Reshaping a minibinder against an intradiol ring-cleavage dioxygenase domain

The surface covered by the binder combined strands, short helices and loops, with nonpolar and aromatic side chains lying among charged ones. It belonged to an intradiol ring-cleavage dioxygenase domain-containing protein from Alphaproteobacteria, and the 63-residue binder met it with two helices and the loop between them. All structures were computed, and every outcome reflects a model's assessment of the interface rather than a measurement.

Target sequence: MVTPDVTQGPYYERDVIERRDITDGKEGVPLELRVRIVDGSCNPIANARVDVWHSDAQGIYSGQLAQGDDHSVSTADDNFLRGTQYTDDRGVVVFNTIYPGWYAARTPHIHFKVFVDAKTRLTAQMYFPDALSEYIYLNAPDYQRELERDTVNLTDWILVRSTRKSMAFVQEQVDRYVASITYGVNPAAEPVPDPAPPSPPNGAPIIIEQNKPPENRVSAMLPSAENALVPPAEEPSHTKPRSSGD

Starting binder: MKGYTSEEYRQAHQLQYRVFKELYPDIDPEDPNAEQLKIMEDFLSGFVNAEEEYLEEVRRRNQ

Co-folded model of the target and the binder:
């Protein structure tokens, strides 16, 4: 099962920085990333290059001239929260990082680019449960912002236009969160060139008034019947329905 | 009742994964096969639309 491409956005830097720990002194909630690369038949792909990049606790990317809510912060001489690892015989890479911050018009996310035989085979984003992000942003001091978060998963134009939502499986450990994901690639496919991010429906940036939360943010967190606590009755065979006491 | 506490957010996240483990105890989230990977992706994509349902269930269980 091949993962669909998602835009790399404007902040990718191709230089190889081979390291497991990508924090480079940035403070935040410890996050271990476990990324497994498989082919369309779910066979592991060894020795694939995996690049990772994401914003810090304040939503700031390294290597950029104009960062921050007012675009006044330069990180041009920095390379924090960027790294490269190569998959092992089980198709796995591991990174040590921090939970990403948010920035205007985007739900929290981490970027990845996967190369097989020196050719790009996947450009992806990893997303996180909104309840976890909200817990972290409300409680962890490094994530405190003057602005309120303006975008949740349901209101992120890039996420909602993806044919498959690449949500991390996130587990809390005593000293860190562990986020795992499996990406499927076609090792023989040529990548489609990365298009510009999708525009908002009326052609204007949704976040022109970044100091205001979206008016429907609360309703975007409401459940739907498709996402009930109990899955639909047509589960895969050999899986029991919820059976106890109810 | 709106206005969830920080602890309710944390517990809602834990509940989401506990429900997964109860429904699919044989799926290793770090090493799913092809069929299991589809099951996981379908379940996890539900987090996009269902946060309040988990939050309300946490609140109910804490009463």
């Amino acid at each position: 099962m091949v993962t669909p491409d998602v835009t790399q956005g404007p902040y990718y830097e191709r230089d190889v920085i081979e390291r497991r720990d990508i924090t480079d002194g940035k403070e935040g909630v410890p996050l271990e990333l476990r990324v497994r690369i498989v082919d369309g038949s779910c066979n592991p792909i060894a020795n694939a290059r995996v690049d990772v990049w994401h914003s810090d606790a304040q939503g700031i990317y390294s290597g950029q001239l104009a960062q921050g809510d007012d675009h006044s912060v330069s990180t041009a001489d920095d390379n924090f929260l960027r790294g490269t690892q190569y998959t092992d015989d089980r198709g796995v890479v591991v990174f040590n990082t921090i939970y990403p911050g948010w920035y205007a018009a985007r739900t929290p996310h981490i970027h990845f680019k996967v190369f097989v035989d020196a050719k790009t085979r996947l450009t992806a984003q990893m997303y996180f449960p909104d309840a976890l992000s909200e817990y972290i942003y409300l409680n962890a001091p490094d994530y405190q912002r003057e602005l309120e978060r303006d975008t949740v998963n349901l209101t992120d134009w890039i996420l909602v236009r993806s044919t498959r939502k690449s949500m991390a499986f996130v587990q809390e450990q005593v000293d860190r969160y562990v986020a795992s994901i499996t990406y499927g690639v076609n090792p023989a496919a040529e990548p489609v060139p990365d298009p510009a991010p999708p525009s908002p429906p009326n052609g204007a940036p949704i976040i022109i008034e970044q100091n205001k939360p979206p008016e429907n943010r609360v309703s975007a967190m409401l459940p739907s019947a498709e996402n009930a606590l109990v899955p639909p009755a047509e589960e895969p065979s050999h899986t029991k329905p919820r059976s106890s006491g109810d | 009742m709106k206005g969830y506490t920080s602890e309710e957010y944390r517990q809602a996240h834990q509940l989401q994964y506990r429900v997964f483990k109860e429904l699919y105890p044989d799926i290793d989230p770090e090493d799913p096969n092809a069929e299991q990977l589809k099951i996981m992706e379908d379940f996890l994509s539900g987090f996009v639309n269902a946060e309040e349902e988990y939050l309300e269930e946490v609140r109910r269980r804490n009463q």

The first variant changed H to E at position 13, in the first helix, and A to G at position 50, in the second. H13 had touched the target's L132 and hydrogen-bonded to its V170 backbone, while A50 had rested against target P223. The variant was predicted to bind more weakly. E13 lost the hydrogen bond and sat near the target's acidic E172, and G50 made no lasting contact. Charge repulsion or a loosened helix could have been responsible.

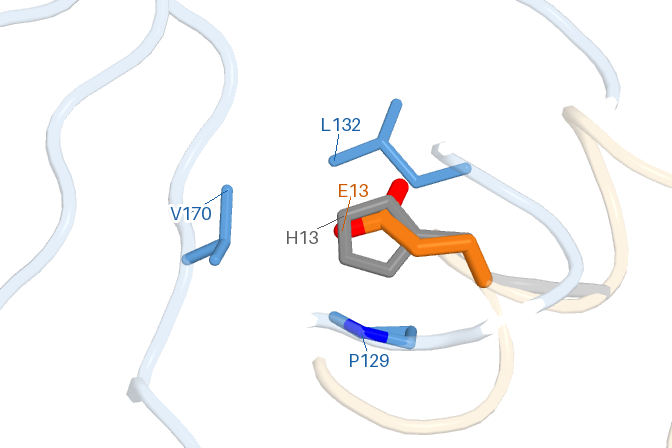
H to E at position 13 near target P129, L132 and V170, with the old side chain gray, the new one orange and target residues blue. Throughout, dashed lines are the polar contacts of just the one model drawn; some don't hold up in repeat predictions, and the text doesn't count them.

Next came H to R at position 13 alone, again replacing the histidine beside target L132 and V170. Predicted affinity increased, and this became the running best. In a different binding arrangement, R13 lay along the target's L132 and Y135 and formed a salt bridge with E172. Its long chain and positive tip probably suited a nonpolar patch with an acidic edge.

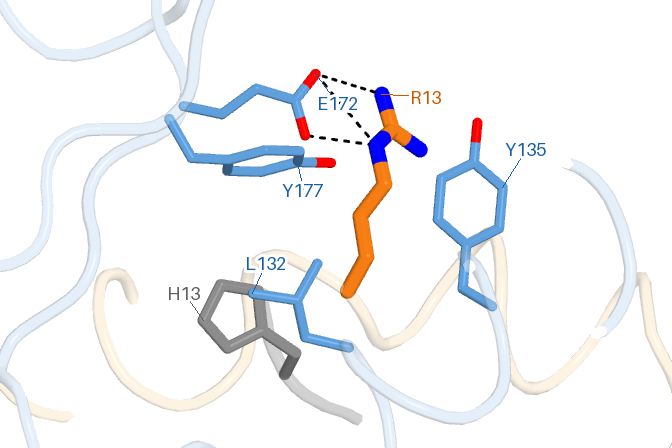
H to R at position 13, with target L132, Y135, E172 and Y177.

Q to L at position 11 was paired with E to N at position 51. Q11 had no consistent partner, whereas E51 hydrogen-bonded to the backbone of target D130 and A131. By the model, this variant was far less likely to bind, and it could not be placed reliably. The shorter asparagine may have fallen short of that backbone, although neither change was isolated.

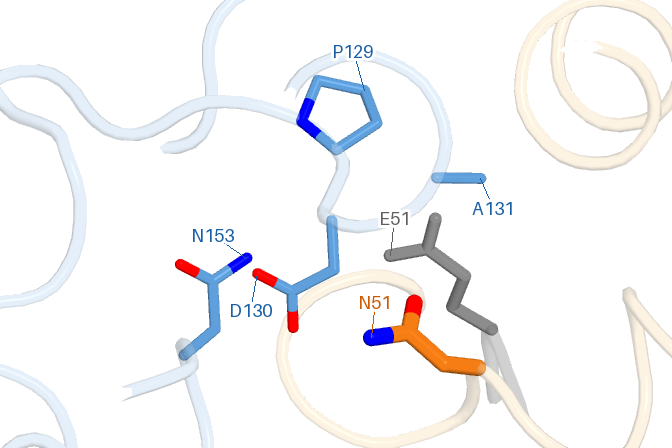
E to N at position 51, with target P129, D130, A131 and N153.

Another variant combined Q to S at position 16 with F to Y at position 47. Q16 had hydrogen-bonded to the backbone of target A168 and V170, and F47 had grazed target P129. The predicted effect was strongly negative, leaving the binder's placement uncertain. Serine may have been too short for those bonds, or the added hydroxyl on Y47 may have fitted poorly.

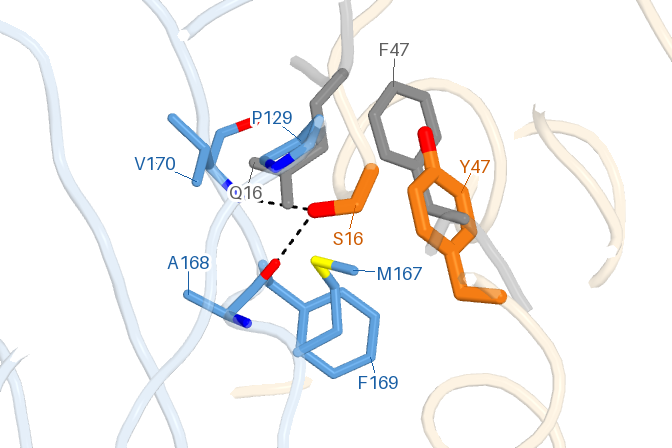
Q to S at position 16 and F to Y at position 47, with target P129 and M167 through V170.

R to H at position 13 was tried with V to D at position 48. R13 had paired with target E172, and V48 had touched target L154, K165 and M167. The variant ranked about level with the running best, which stayed. In a new arrangement, H13 regained its bond to the V170 backbone, while D48 hydrogen-bonded to target N153 and the D130 backbone. These bonds may have offset the lost salt bridge and the repulsion from D130.

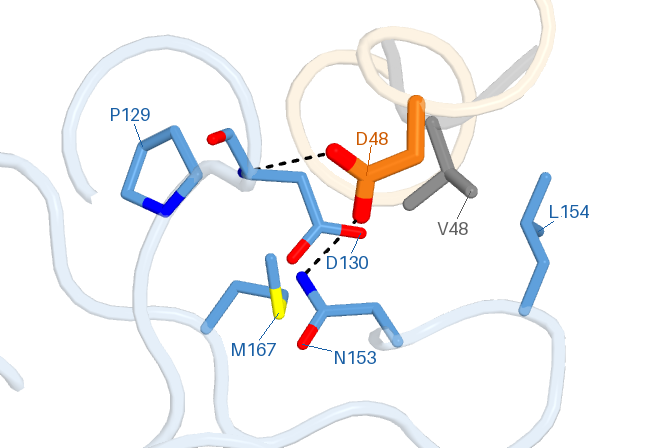
V to D at position 48, with target P129, D130, N153, L154 and M167.

K to E at position 38 reversed a charge in the second helix, where the lysine had no regular target partner. Predicted affinity fell sharply. Yet E38 touched the target's M1 and formed a salt bridge with its R164, so the contacts did not explain the loss.

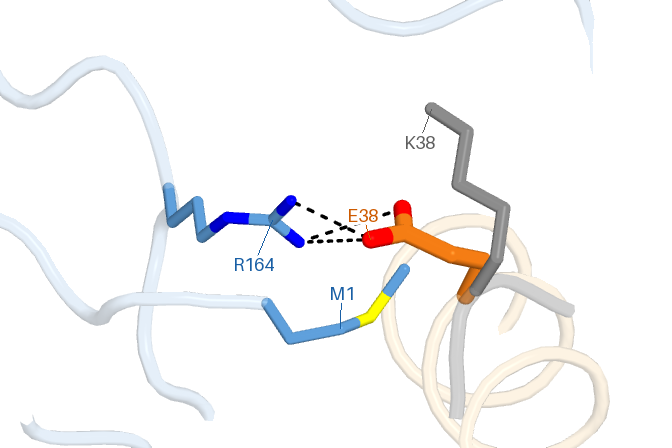
K to E at position 38, with target M1 and R164.

R to Y at position 10 replaced an arginine lying against target Y135. Predicted affinity was essentially unchanged, and the change was not kept. Y10 found no persistent partner, but the binder moved and gained contacts elsewhere, including a salt bridge from its D42 to target R164, which perhaps compensated.

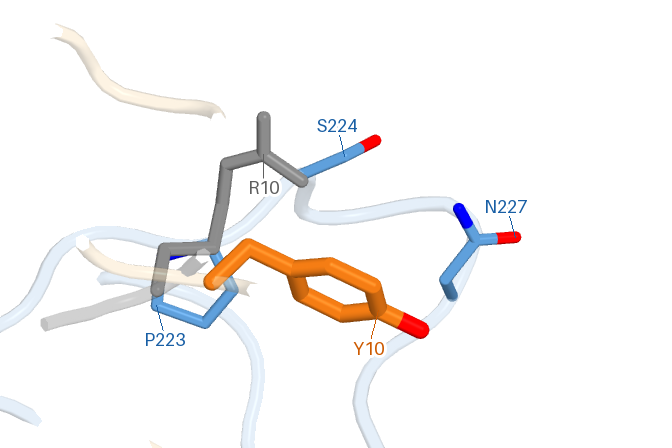
R to Y at position 10, with target P223, S224 and N227.

R to F at position 13 came with P to L at position 32, in the connecting loop. R13 had touched target L132, Y135 and E172, and P32 had leaned on target R36. This variant ranked higher, and both changes entered the running best. F13 settled against the target's L132, V170 and Y177, and the L32 backbone hydrogen-bonded to R36. The binder's Y17 also took over from Q16 in bonding to the target's A168 backbone. Burying a ring among nonpolar groups plausibly outweighed the lost salt bridge, though the loop change may have contributed.

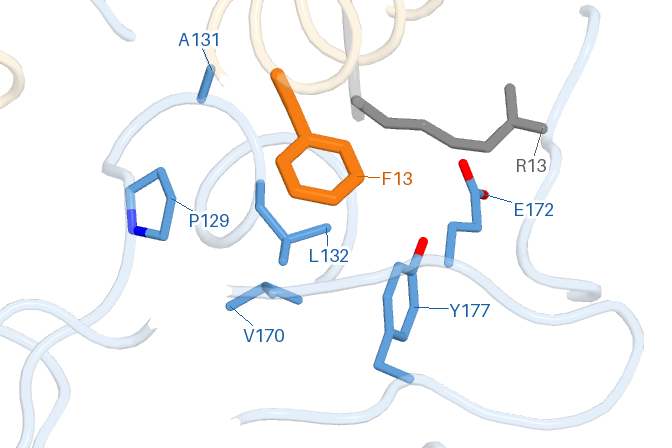
R to F at position 13, with target P129, A131, L132, V170, E172 and Y177.

E to Q at position 51 neutralized the glutamate that bonded to the backbone of target D130 and A131, close to the acidic D130 side chain. The predicted effect was negative. Q51 touched both residues without making the hydrogen bonds, and the binder's Y17 lost its bond to target A168. A carboxylate's ability to accept backbone hydrogen bonds apparently mattered more than the nearby like charge.

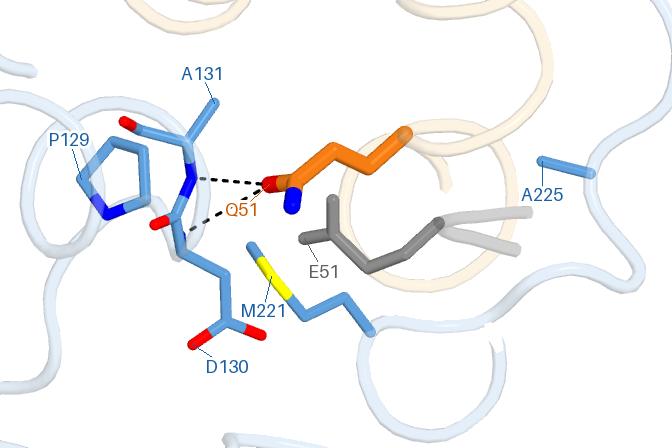
E to Q at position 51, with target P129, D130, A131, M221 and A225.

E to Y at position 7 was combined with L to I at position 44. E7 had no stable target contact, while L44 lay against target M167 and F169. The pair was predicted to bind much more weakly. Y7 reached the target's L222, A225 and P232, but I44 kept only M167, and Y17 again lost its A168 bond. Isoleucine's different branching may have spoiled a close fit, though the tyrosine could also have been at fault.

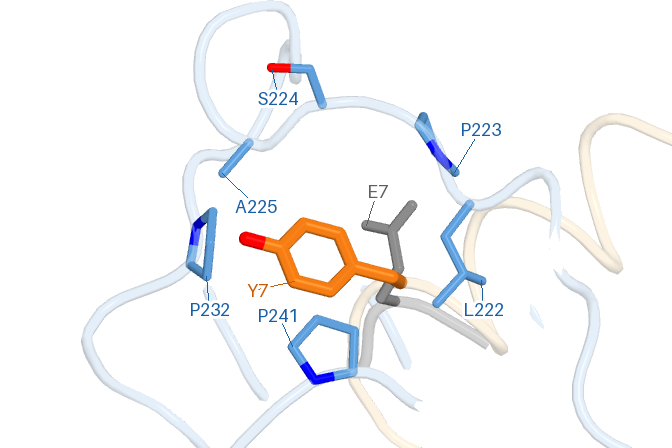
E to Y at position 7, with target L222 through A225, P232 and P241.

Y to D at position 9 accompanied P to N at position 29. Y9 had covered target A131, E134 and Y135, and P29 had met the ring of target F169. The variant ranked far lower, and the model found no dependable placement for it. Both changes removed nonpolar surface, and D9 would have brought a negative charge near E134, so either could have done the damage.

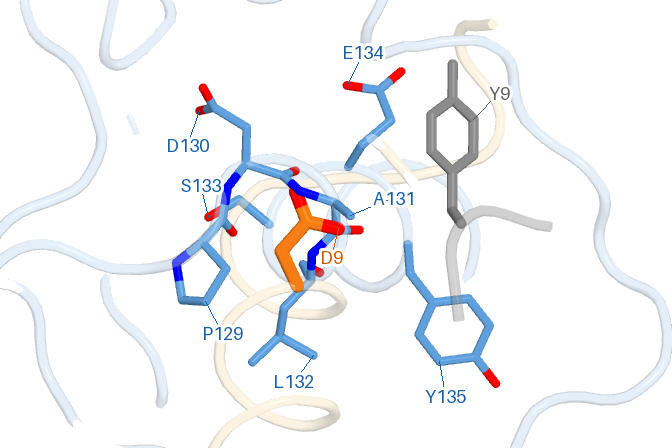
Y to D at position 9, with target P129 through Y135.

T to Y at position 5 altered a residue just before the first helix that made no sustained target contact. Binding became much less likely, by the model. Y5 also lacked a partner, while the binder shifted and its Y17 lost contact with target P129, A168 and V170. Threonine often caps the start of a helix, so the effect may have been indirect.

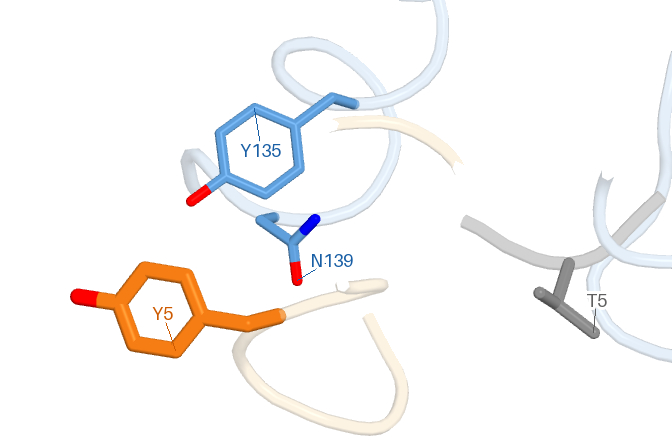
T to Y at position 5, with target Y135 and N139.

E to F at position 30 replaced a loop residue that formed a salt bridge with target R34 and a hydrogen bond with S180. The predicted effect was about neutral, and the glutamate stayed. F30 lay against the target's R34, V178 and S180, apparently trading polar bonds for comparable packing. Y17 lost its A168 bond here too, suggesting that this loss alone did not explain the earlier declines.

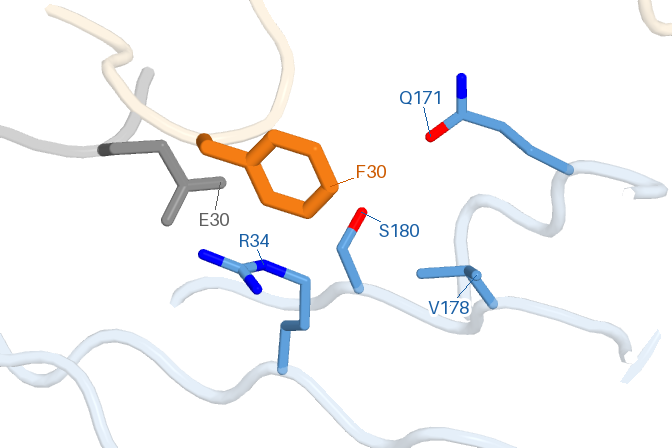
E to F at position 30, with target R34, Q171, V178 and S180.

L to Y at position 44 enlarged the side chain spanning target M167 and F169. Predicted affinity decreased steeply. Y44 touched only F169, and the binder was displaced. Since isoleucine had also kept just one of the two partners, leucine's shape seemed the best match of the three.

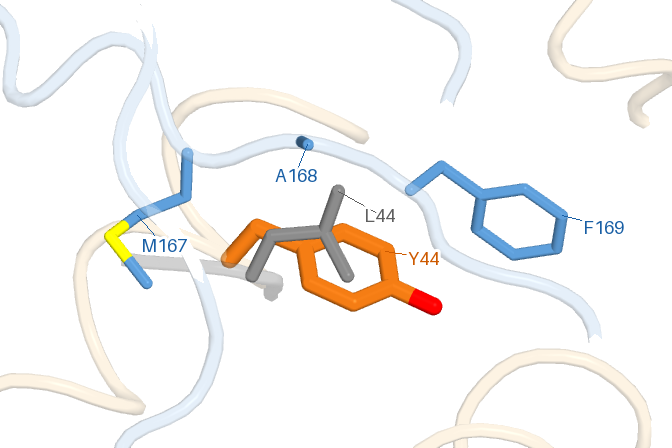
L to Y at position 44, with target M167, A168 and F169.

V to S at position 48 shrank a residue surrounded by target N153, L154, L159, K165 and M167. The ranking hardly moved, and valine was retained. S48 kept only the L154 contact. Together with the aspartate variant, this suggested that the position tolerated small polar residues despite its many neighbors.

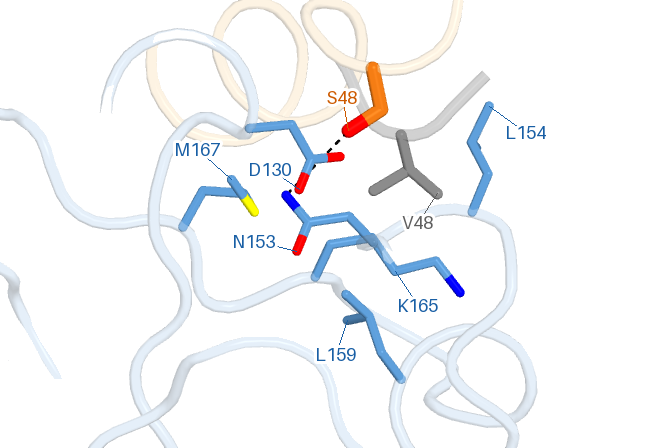
V to S at position 48, with target D130, N153, L154, L159, K165 and M167.

R to Y at position 10 was then combined with N to Y at position 49. R10 had rested on target Y135, and N49 had only brushed target L154. The variant was predicted to bind more tightly and became the running best. Y10 hydrogen-bonded to the target's E172 and fitted between Y135 and the loop bearing P223, S224, A225 and A228. Y49 reached target L154, K165 and I208. The rings probably enlarged the buried surface, but because Y10 alone had been neutral in an earlier background, neither change could claim the gain.

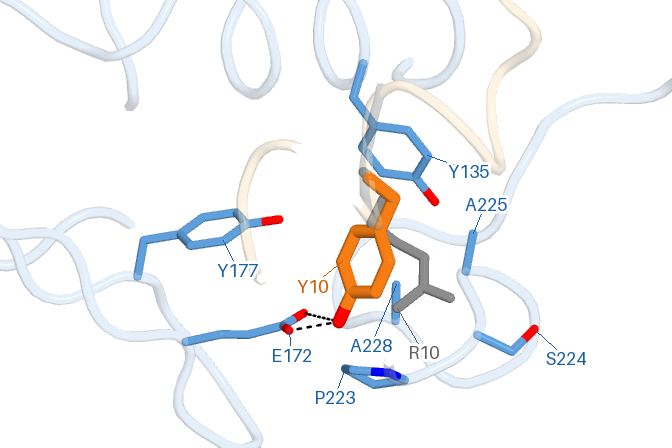
R to Y at position 10, with target Y135, E172, Y177, P223 through A225 and A228.

Y to D at position 17 was tried with E to N at position 51. Y17 had touched target P129 and F169 and bonded to the backbone of A168 and V170, while E51 bonded to the target's A131 backbone. The predicted effect was large and negative, so neither change was kept. D17 merely skimmed target F169 and Q171, and N51 scarcely reached D130 and A131. Both replacements were probably too short to preserve those bonds.

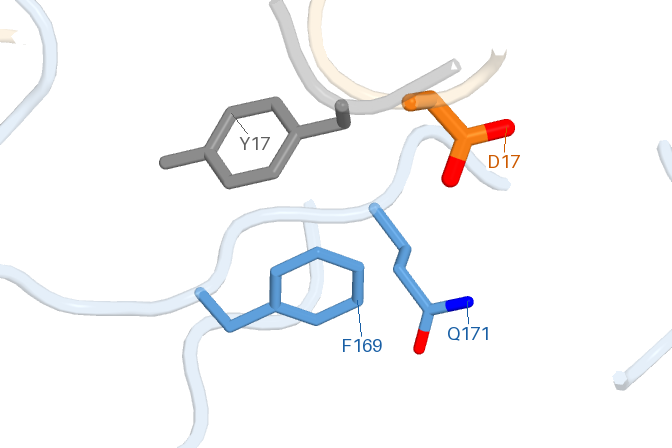
Y to D at position 17, with target F169 and Q171.

The best design overall carried Y10, F13, L32 and Y49. It ranked far higher than the starting binder, with a confidently predicted interface.

Final binder: MKGYTSEEYYQAFQLQYRVFKELYPDIDPEDLNAEQLKIMEDFLSGFVYAEEEYLEEVRRRNQ

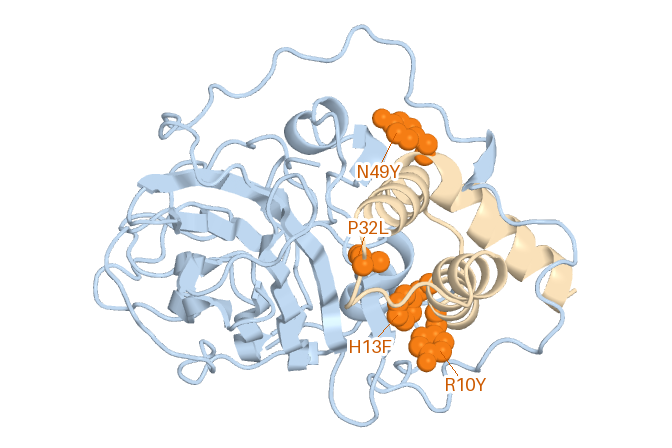
The final complex, with the target pale blue, the binder pale orange and side chains that differ from the start as orange spheres.

For this target, the predictions favored aromatic residues along the binder's first helix: Y9 against target A131 and Y135, Y10 beside E172, F13 over L132, V170 and Y177, and Y17 reaching the A168 and V170 backbone. On the second helix they favored leucine at 44 across target M167 and F169, glutamate at 51 against the A131 backbone, and tyrosine at 49 near L154 and I208. Support for the aromatic residues, and for L32 beside target R36, came from paired changes. Binder positions 30 and 48 appeared tolerant. The predictions argued against tyrosine at 5 or 44, glutamate at 38 and glutamine at 51, and, less certainly, against acidic residues at 9, 13 or 17 and shorter side chains wherever the binder reached for the target's backbone.